# Side-chain swaps in a nanobody against a cellobiose-specific IIA component

The target was the cellobiose-specific IIA component of a phosphotransferase system from Eubacteriales, a system that couples sugar uptake to phosphorylation. The site was a largely helical surface mixing hydrophobic, polar and charged side chains. All structures and binding effects described here came from computation rather than experiment.

Target sequence: MEMNEMVIFGIISNAGNARGFAYEAIEAAEKSEFEKADALLKEGHEAIGEAHKFQTEMIHAEAQGNHIEFNIILVHAQDHLMTAMSELNMAEKFIKLYRKMEEKCGGSK

Starting nanobody sequence: QVQLVESGGGLVQPGGSLRLSCAASGFISSFARIGWYRQAPGKQRELVARFVSRSTAEYADSVKGRFTISGDNAKNTVYLQMNSLKPEDTAVYYCNASRYDPDGPPTRLHYWGQGTQVTVSS

The two are predicted to dock like this:
């Protein structure tokens, strides 16, 4: 019960921040600001880490036999976490692509 | 829904020190950014100091070495330690926090406190 709304909010808000940092990182790479892009990716991973702390507490409680009430808001929080993780991983790939494009603009390949 | 309340402002002589507090109504760990801005009369609001990661802060050039931002997650409070104060530091100091809207396109949402007056004058 106590882990309900606060844990769910912790997951949703931190997943949202991770997603936001991921998109900011892509925008920075688009402008060839690669040090900034790397820093923003790191902040995205830190935000995922914060969200994971709440999820780990829930998983640990279930493994100890404590019942976790399943509801739509919890599922919504998991959606935010999973999509943010996926988008953060994809942001890393986009940044690598922009680095390659920068190399090609400065010369062949 | 999010409330930020500043305190600790006041009148101080040049060279003095003040410590500002920003108490948040929710976890400060839910914010993407949290920190301090200031606005002098007739001037635009400017960044003073903010966290850019859990352990890293950025500062305006005019306050580097004199001001230090810190946080206490257990108290949901962010602090600004202001040392070696100068008359040009006179301003209303605002706490600002932001996080991304988790729904739809990433949009940064900003929350502002009411401000606390800092006056540096003999």
């Amino acid at each position: 019960m106590e882990m309900n709304e606060m844990v769910i909010f912790g997951i949703i808000s931190n997943a949202g921040n991770a997603r936001g940092f991921a998109y900011e990182a892509i925008e920075a790479a688009e402008k060839s600001e690669f040090e900034k892009a790397d820093a923003l990716l790191k902040e995205g991973h830190e935000a995922i880490g914060e969200a994971h702390k709440f999820q780990t507490e829930m998983i640990h409680a279930e493994a100890q036999g404590n019942h976790i009430e399943f509801n739509i808001i919890l599922v919504h929080a998991q959606d935010h976490l999973m999509t943010a993780m996926s988008e953060l991983n994809m942001a890393e790939k986009f940044i690598k692509l922009y680095r390659k494009m920068e190399e090609k603009c400065g010369g062949s390949k | 829904q999010v409330q930020l309340v500043e305190s600790g402002g006041g009148l101080v002589q040049p060279g003095g020190s003040l410590r500002l507090s920003c108490a948040a109504s929710g976890f400060i760990s839910s914010f993407a950014r949290i920190g301090w801005y200031r606005q002098a009369p007739g001037k635009q609001r400017e960044l003073v100091a903010r966290f850019v990661s859990r352990s890293t802060a950025e500062y305006a050039d005019s306050v580097k070495g004199r001001f230090t931002i810190s946080g206490d997650n257990a108290k949901n409070t962010v602090y600004l330690q202001m040392n070696s104060l100068k008359p040009e530091d006179t301003a209303v100091y605002y706490c600002n926090a932001s996080r991304y809207d988790p729904d739809g396109p990433p949009t940064r949402l900003h929350y502002w406190g009411q401000g606390t007056q800092v006056t540096v004058s003999s």

Residues are numbered sequentially along each chain, not by an antibody scheme. The starting nanobody met the target through all three binding loops, CDR1, CDR2 and CDR3. Each step swapped one or more nanobody residues in the parent, the best design up to that point, and was compared with it.

## Phenylalanine 31 to methionine, alanine 32 to threonine, arginine 33 to glutamate and tyrosine 100 to leucine

These swaps were computed to be strongly unfavorable, leaving no reliable pose. In the parent, CDR3 Tyr100 lay against target Asn17, Gly20, Phe21 and Glu24, while CDR1 Arg33 formed a salt bridge with target Glu43. Losing the ring and reversing the charge were both plausible costs, but neither was isolated.

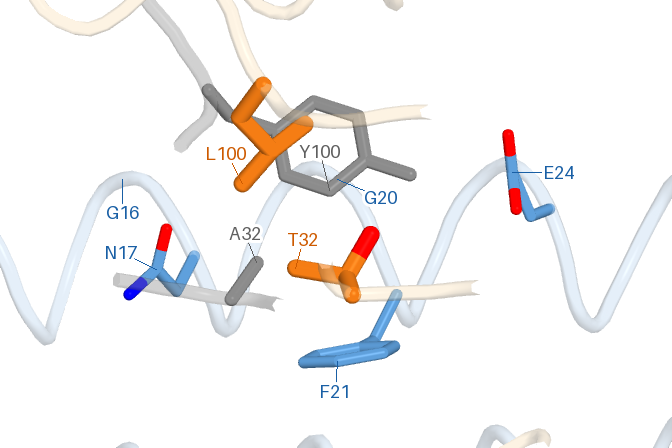
Tyrosine 100 to leucine and alanine 32 to threonine near target Asn17, Phe21 and Glu24, with old side chains gray, new ones orange and target residues blue. These views use one predicted model apiece and draw its polar contacts as dashes; a bond that most other predictions lack is treated as absent in the text.

## Proline 106 to glycine

Predicted affinity was lower with this CDR3 swap. Pro106 had rested on target Arg19 and Tyr23, whereas glycine made no stable contact, and nanobody Gly104 lost its backbone hydrogen bond to Arg19. Removing the side chain probably cost packing and loosened the loop.

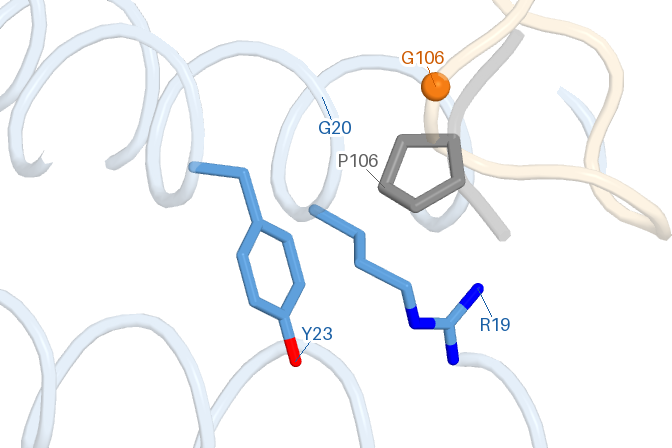
Proline 106 to glycine beside target Arg19 and Tyr23.

## Alanine 57 to threonine

The swap was predicted to be tolerated, with essentially no change. Neither residue at this CDR2 position engaged the target consistently, although nanobody Pro102 gained a backbone hydrogen bond to target Arg19. The parent was retained.

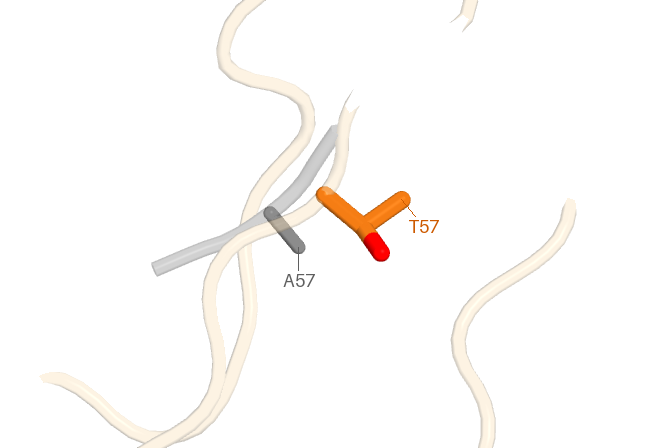
Alanine 57 to threonine, with no target residue near enough to draw.

## Proline 102 to tyrosine

The modelled interface deteriorated. In CDR3, Pro102 had packed against target Ile12 and hydrogen-bonded through its backbone to His80. Tyrosine kept Ile12 and reached target Phe9, but the His80 bond disappeared, as did the bond from nanobody Gly104 to target Arg19. The added packing apparently did not compensate.

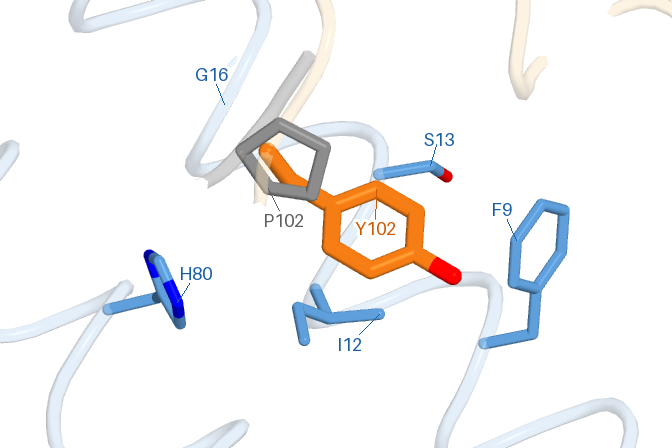
Proline 102 to tyrosine near target Phe9, Ile12 and His80.

## Phenylalanine 27 to serine, serine 30 to asparagine, arginine 33 to glutamine and proline 102 to tryptophan

Together these left predicted affinity about level, and the parent stayed. Trp102 spread over target Phe9, Ile12, Ser13 and His80 and made a backbone hydrogen bond to Arg19, while Asn30 added a hydrogen bond to target Asn14. However, Ser27 gave up target Met6, and Gln33 lost target Phe21 and Glu43. Gains and losses may have cancelled.

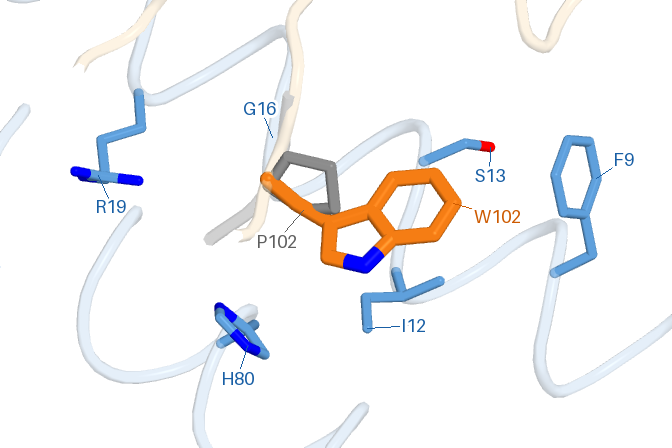
Proline 102 to tryptophan among target Phe9, Ile12, Ser13, Arg19 and His80.

## Serine 29 to leucine, arginine 54 to leucine and proline 102 to valine

A large predicted loss followed, with no dependable pose. Ser29 in CDR1 had only grazed target Asn14 and Glu50, while Arg54 in CDR2 had formed a salt bridge with Glu50. Two leucines may have suited this polar patch poorly, though the valine could also have contributed.

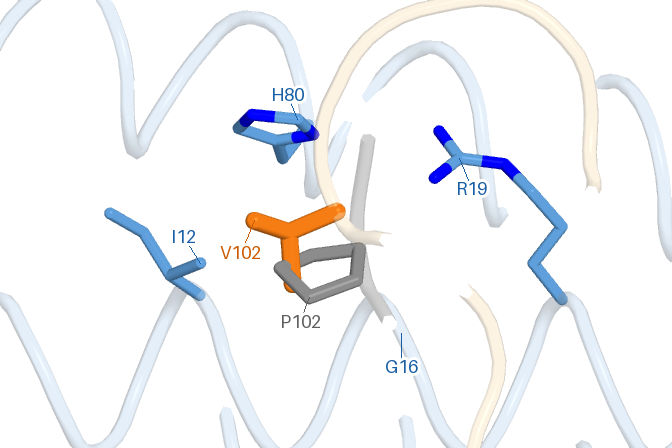
Proline 102 to valine near target Ile12, Arg19 and His80.

## Alanine 32 to threonine, valine 52 to isoleucine and proline 102 to threonine

This combination was computed to be unfavorable. Thr32 preserved alanine's contacts with target Asn17 and Phe21, and CDR2 Ile52, like valine, merely brushed target Glu43. Thr102 held target Ile12 but lost the bond to His80, and nanobody Arg33 slipped off Phe21. Either loss might have mattered.

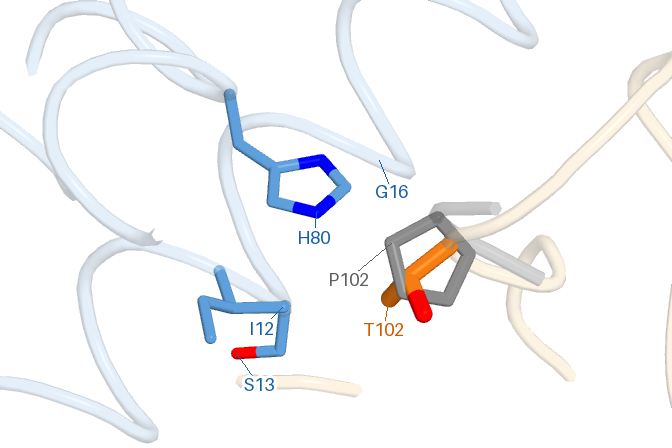
Proline 102 to threonine near target Ile12 and His80.

## Alanine 32 to glutamate, proline 102 to leucine, aspartate 103 to isoleucine and proline 106 to tyrosine

The set was predicted to be severely damaging, and its pose was uncertain. It placed a charge where Ala32 had met target Asn17 and Phe21, and removed two prolines that probably shaped CDR3. Asp103 had scarcely reached target His76 and His80. No single cause could be assigned.

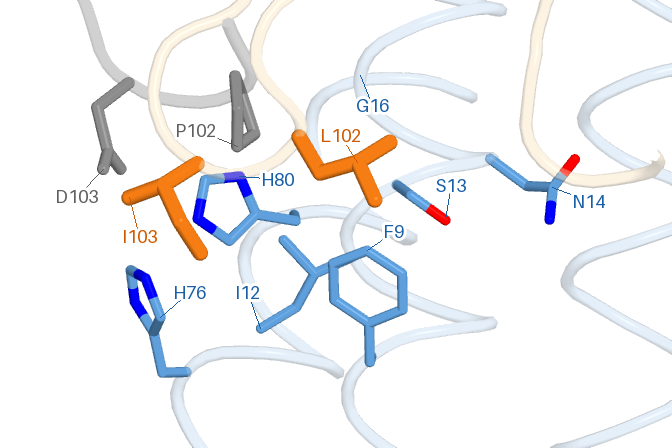
Proline 102 to leucine and aspartate 103 to isoleucine, overlaid on the parent's pose near target Ile12, His76 and His80.

## Phenylalanine 31 to aspartate

Predicted affinity was far lower after this single swap, and no convincing pose emerged. Phe31 had made only marginal contact with target Asn17, so the contacts did not explain the result. The ring may have supported the shape of CDR1 in a way that a small, charged side chain could not.

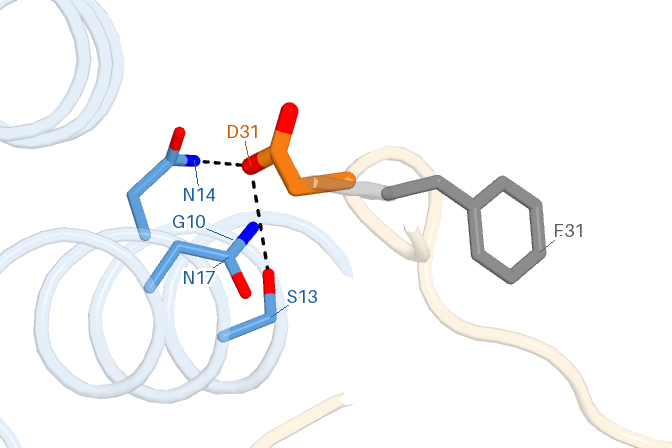
Phenylalanine 31 to aspartate near target Ser13, Asn14 and Asn17.

## Alanine 32 to threonine, proline 106 to threonine and arginine 108 to phenylalanine

The modelled interface deteriorated sharply, with no trustworthy pose. Phenylalanine could not reproduce the salt bridge from CDR3 Arg108 to target Glu24, and the proline lying on target Arg19 and Tyr23 was replaced too. The lost charge was a plausible but unproven cause.

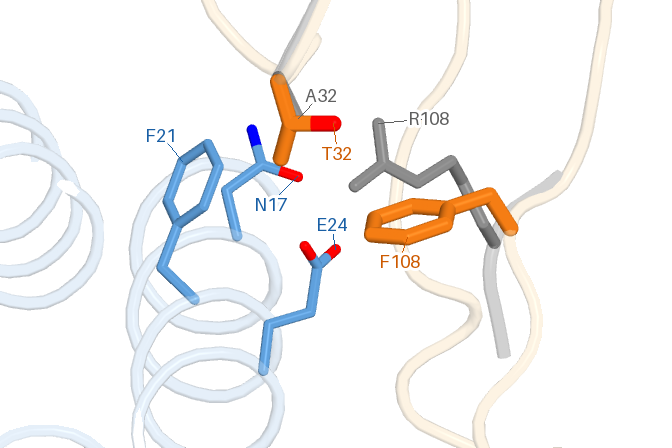
Alanine 32 to threonine and arginine 108 to phenylalanine, overlaid on the parent's pose near target Asn17, Phe21 and Glu24.

## Serine 29 to arginine, serine 30 to tyrosine and proline 106 to asparagine

These swaps gave a predicted gain and defined the new parent. Where serine had hardly made contact, Arg29 formed salt bridges with target Glu50 and Glu57, packed against target Phe54 and made a backbone hydrogen bond to Asn14. Tyr30 kept serine's backbone bond to target Asn17, covered Phe9, Gly10, Ser13 and Phe54, and hydrogen-bonded to the Met6 backbone.

Asn106 preserved the packing on target Arg19 and Tyr23, although nanobody Gly104 lost its bond to Arg19. The longer CDR1 side chains probably supplied the benefit by reaching acidic and aromatic surfaces, but neither was tested alone.

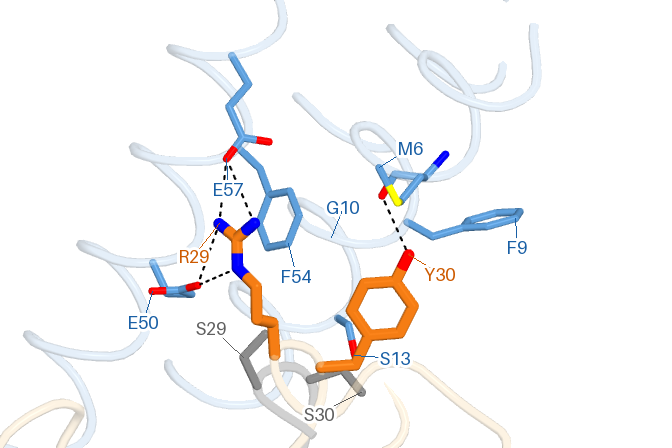
Serine 30 to tyrosine and serine 29 to arginine against target Met6, Phe9, Glu50, Phe54 and Glu57.

## Arginine 29 to lysine, tyrosine 30 to leucine and aspartate 103 to asparagine

The trio was computed to be highly unfavorable, without a credible pose. Lysine lacked the broad charged group with which Arg29 had spanned target Glu50 and Glu57, and leucine lacked the ring and hydroxyl of Tyr30. Asp103, by now hydrogen-bonded to target His80, also lost its charge. Any of these could have contributed.

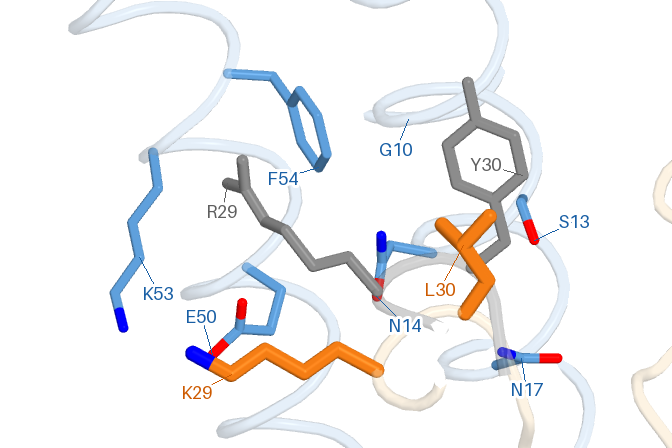
Tyrosine 30 to leucine and arginine 29 to lysine near target Ser13, Asn14, Glu50 and Phe54.

## Alanine 32 to proline, valine 52 to leucine and proline 102 to tyrosine

A heavy predicted loss resulted, and the nanobody could not be placed reliably. Proline may have distorted CDR1 where Ala32 met target Asn17 and Phe21. Tyr102 had already been unfavorable alone in the earlier parent, while Val52 had only skimmed target Glu43 and Glu46.

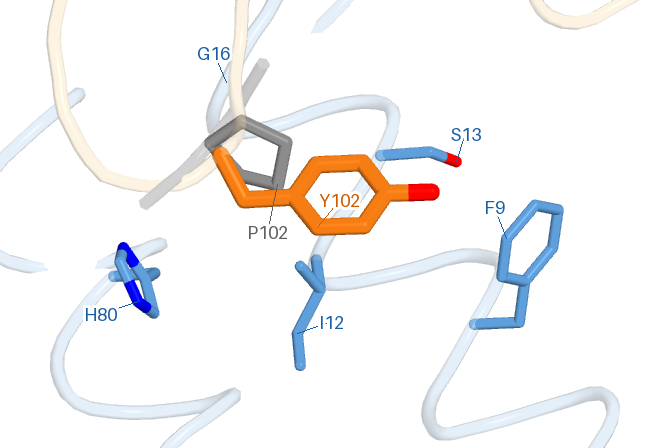
Proline 102 to tyrosine near target Phe9, Ile12 and Ser13.

## Arginine 33 to isoleucine

This swap was predicted to be advantageous and was carried forward. Ile33 kept the packing on target Phe21 but gave up the salt bridge to Glu43, which nanobody Arg50 took over. Nanobody Val52 also settled against target Glu46, and Ser55 hydrogen-bonded to target Glu50. A hydrophobic side chain apparently sufficed here when a neighbor supplied the charge.

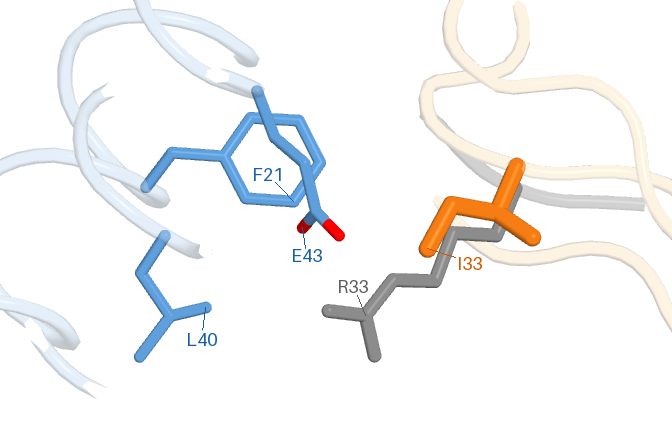
Arginine 33 to isoleucine near target Phe21, Leu40 and Glu43.

## Tyrosine 100 to phenylalanine

The swap made predicted affinity much lower and left the pose unresolved. Tyr100 had packed against target Asn17, Gly20, Phe21 and Glu24, with a backbone hydrogen bond to Asn17 and a side-chain bond to Glu24. Since only the hydroxyl was removed, its bond to Glu24 was probably an important anchor.

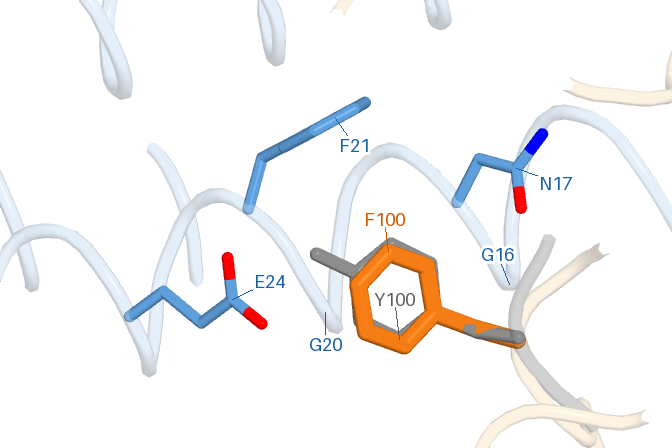
Tyrosine 100 to phenylalanine against target Asn17, Gly20, Phe21 and Glu24.

## Threonine 56 to arginine

In this parent the swap was predicted to be very damaging, and no secure pose was found. Thr56 in CDR2 had packed against and hydrogen-bonded to target Glu46. Arginine could in principle pair with that acid, so the parent's contacts alone did not account for the loss.

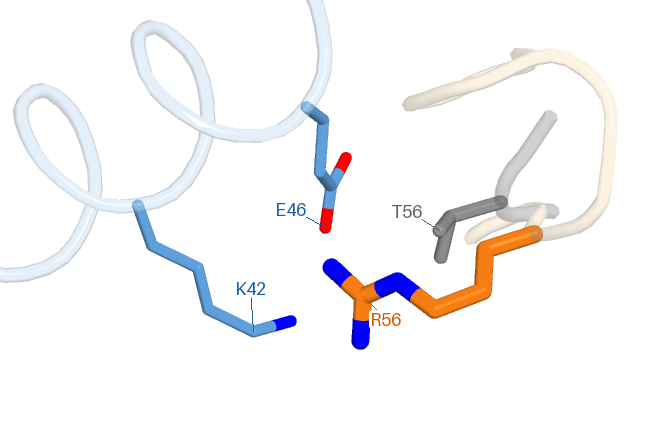
Threonine 56 to arginine, overlaid on the parent's pose beside target Lys42 and Glu46.

## Alanine 32 to phenylalanine, tyrosine 100 to arginine and asparagine 106 to glycine

The modelled interface deteriorated greatly, leaving the pose in doubt. The swaps put bulk where Ala32 met target Phe21, removed the tyrosine bonded to target Glu24, and stripped away the side chain resting on target Tyr23. The last two echoed earlier losses, though their shares were unknown.

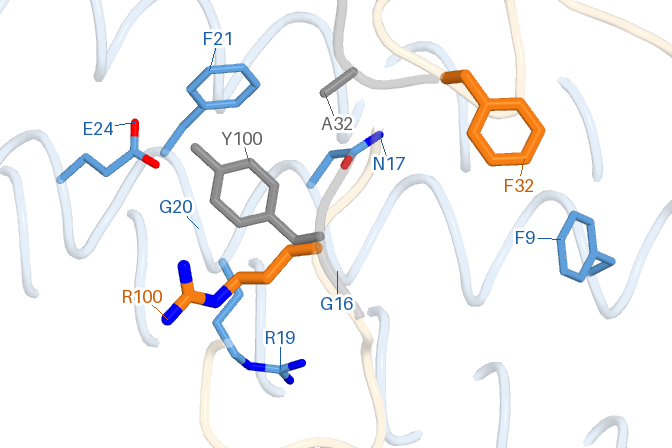
Tyrosine 100 to arginine and alanine 32 to phenylalanine near target Asn17, Phe21 and Glu24.

## Valine 52 to threonine

This was computed to be unfavorable. Val52 had packed against target Glu43 and Glu46; threonine added a hydrogen bond to Glu43 but left Glu46, and nanobody Ser55 lost its bond to target Glu50. In this setting, the new bond apparently did not repay those losses.

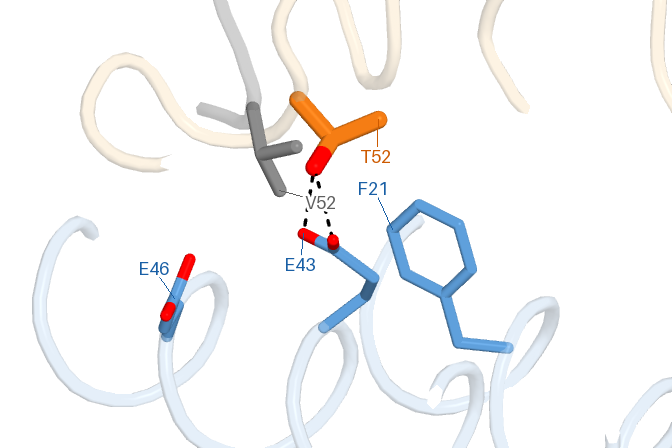
Valine 52 to threonine near target Phe21, Glu43 and Glu46.

## Isoleucine 33 to arginine, valine 52 to threonine, threonine 56 to arginine and arginine 99 to glutamine

Predicted affinity was higher, and all four swaps were kept. Arg33 stayed on target Phe21 and reclaimed the Glu43 salt bridge from nanobody Arg50, while Thr52 hydrogen-bonded to the same acid. Arg56 formed a salt bridge with target Glu46 and packed against Lys42 despite their like charges. In CDR3, Gln99 made only faint contact, much as arginine had.

Thr52 and Arg56 had each been unfavorable alone, and Arg33 reversed an earlier gain, so the benefit evidently depended on context. Removing the charge at position 99 may have helped, but this was not isolated.

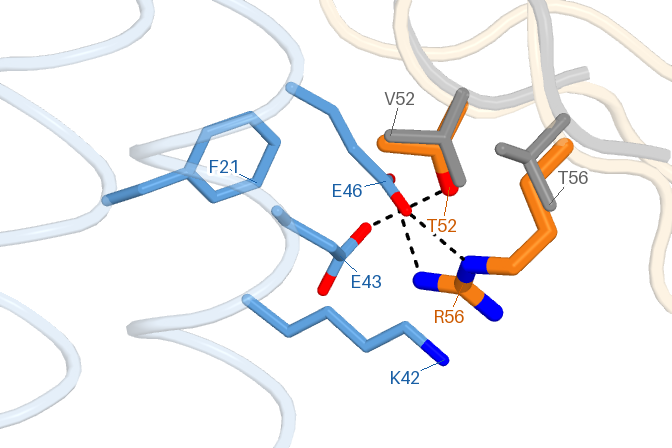
Valine 52 to threonine and threonine 56 to arginine near target Lys42, Glu43 and Glu46.

## What the target asks of a binder

That last design was the best overall, with a confidently modelled interface and a predicted affinity far above that of the start. It differed from the starting nanobody by Arg29, Tyr30, Thr52, Arg56, Gln99 and Asn106.

Final nanobody sequence: QVQLVESGGGLVQPGGSLRLSCAASGFIRYFARIGWYRQAPGKQRELVARFTSRSRAEYADSVKGRFTISGDNAKNTVYLQMNSLKPEDTAVYYCNASQYDPDGPNTRLHYWGQGTQVTVSS

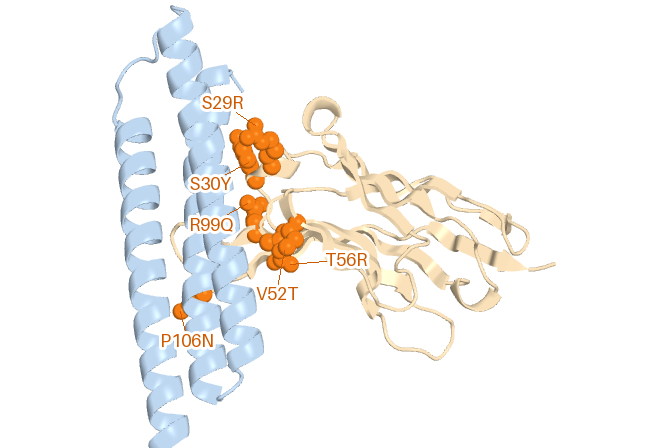
The final complex, with the target pale blue, the nanobody pale orange and side chains that differ from the start as orange spheres.

The predictions favored tyrosines on the target's helical face: Tyr100 across Asn17, Gly20 and Phe21 with its hydroxyl on Glu24, and Tyr30 across Phe9, Gly10, Ser13 and Phe54. Around them they favored arginines facing target acids, with Arg29 at Glu50 and Glu57 and Arg108 at Glu24. Target Glu43 and Glu46 were served either by Ile33, Val52 and Thr56 with help from Arg50 or, better, by Arg33, Thr52 and Arg56 in the presence of Gln99.

Elsewhere in the nanobody, the predictions supported keeping Phe31, a small residue at 32, proline at 102 against target Ile12, and proline or asparagine at 106 against target Tyr23. They argued against losing the Tyr100 hydroxyl, placing aspartate at 31 or glycine at 106, and introducing Tyr102, Thr52 or Arg56 alone.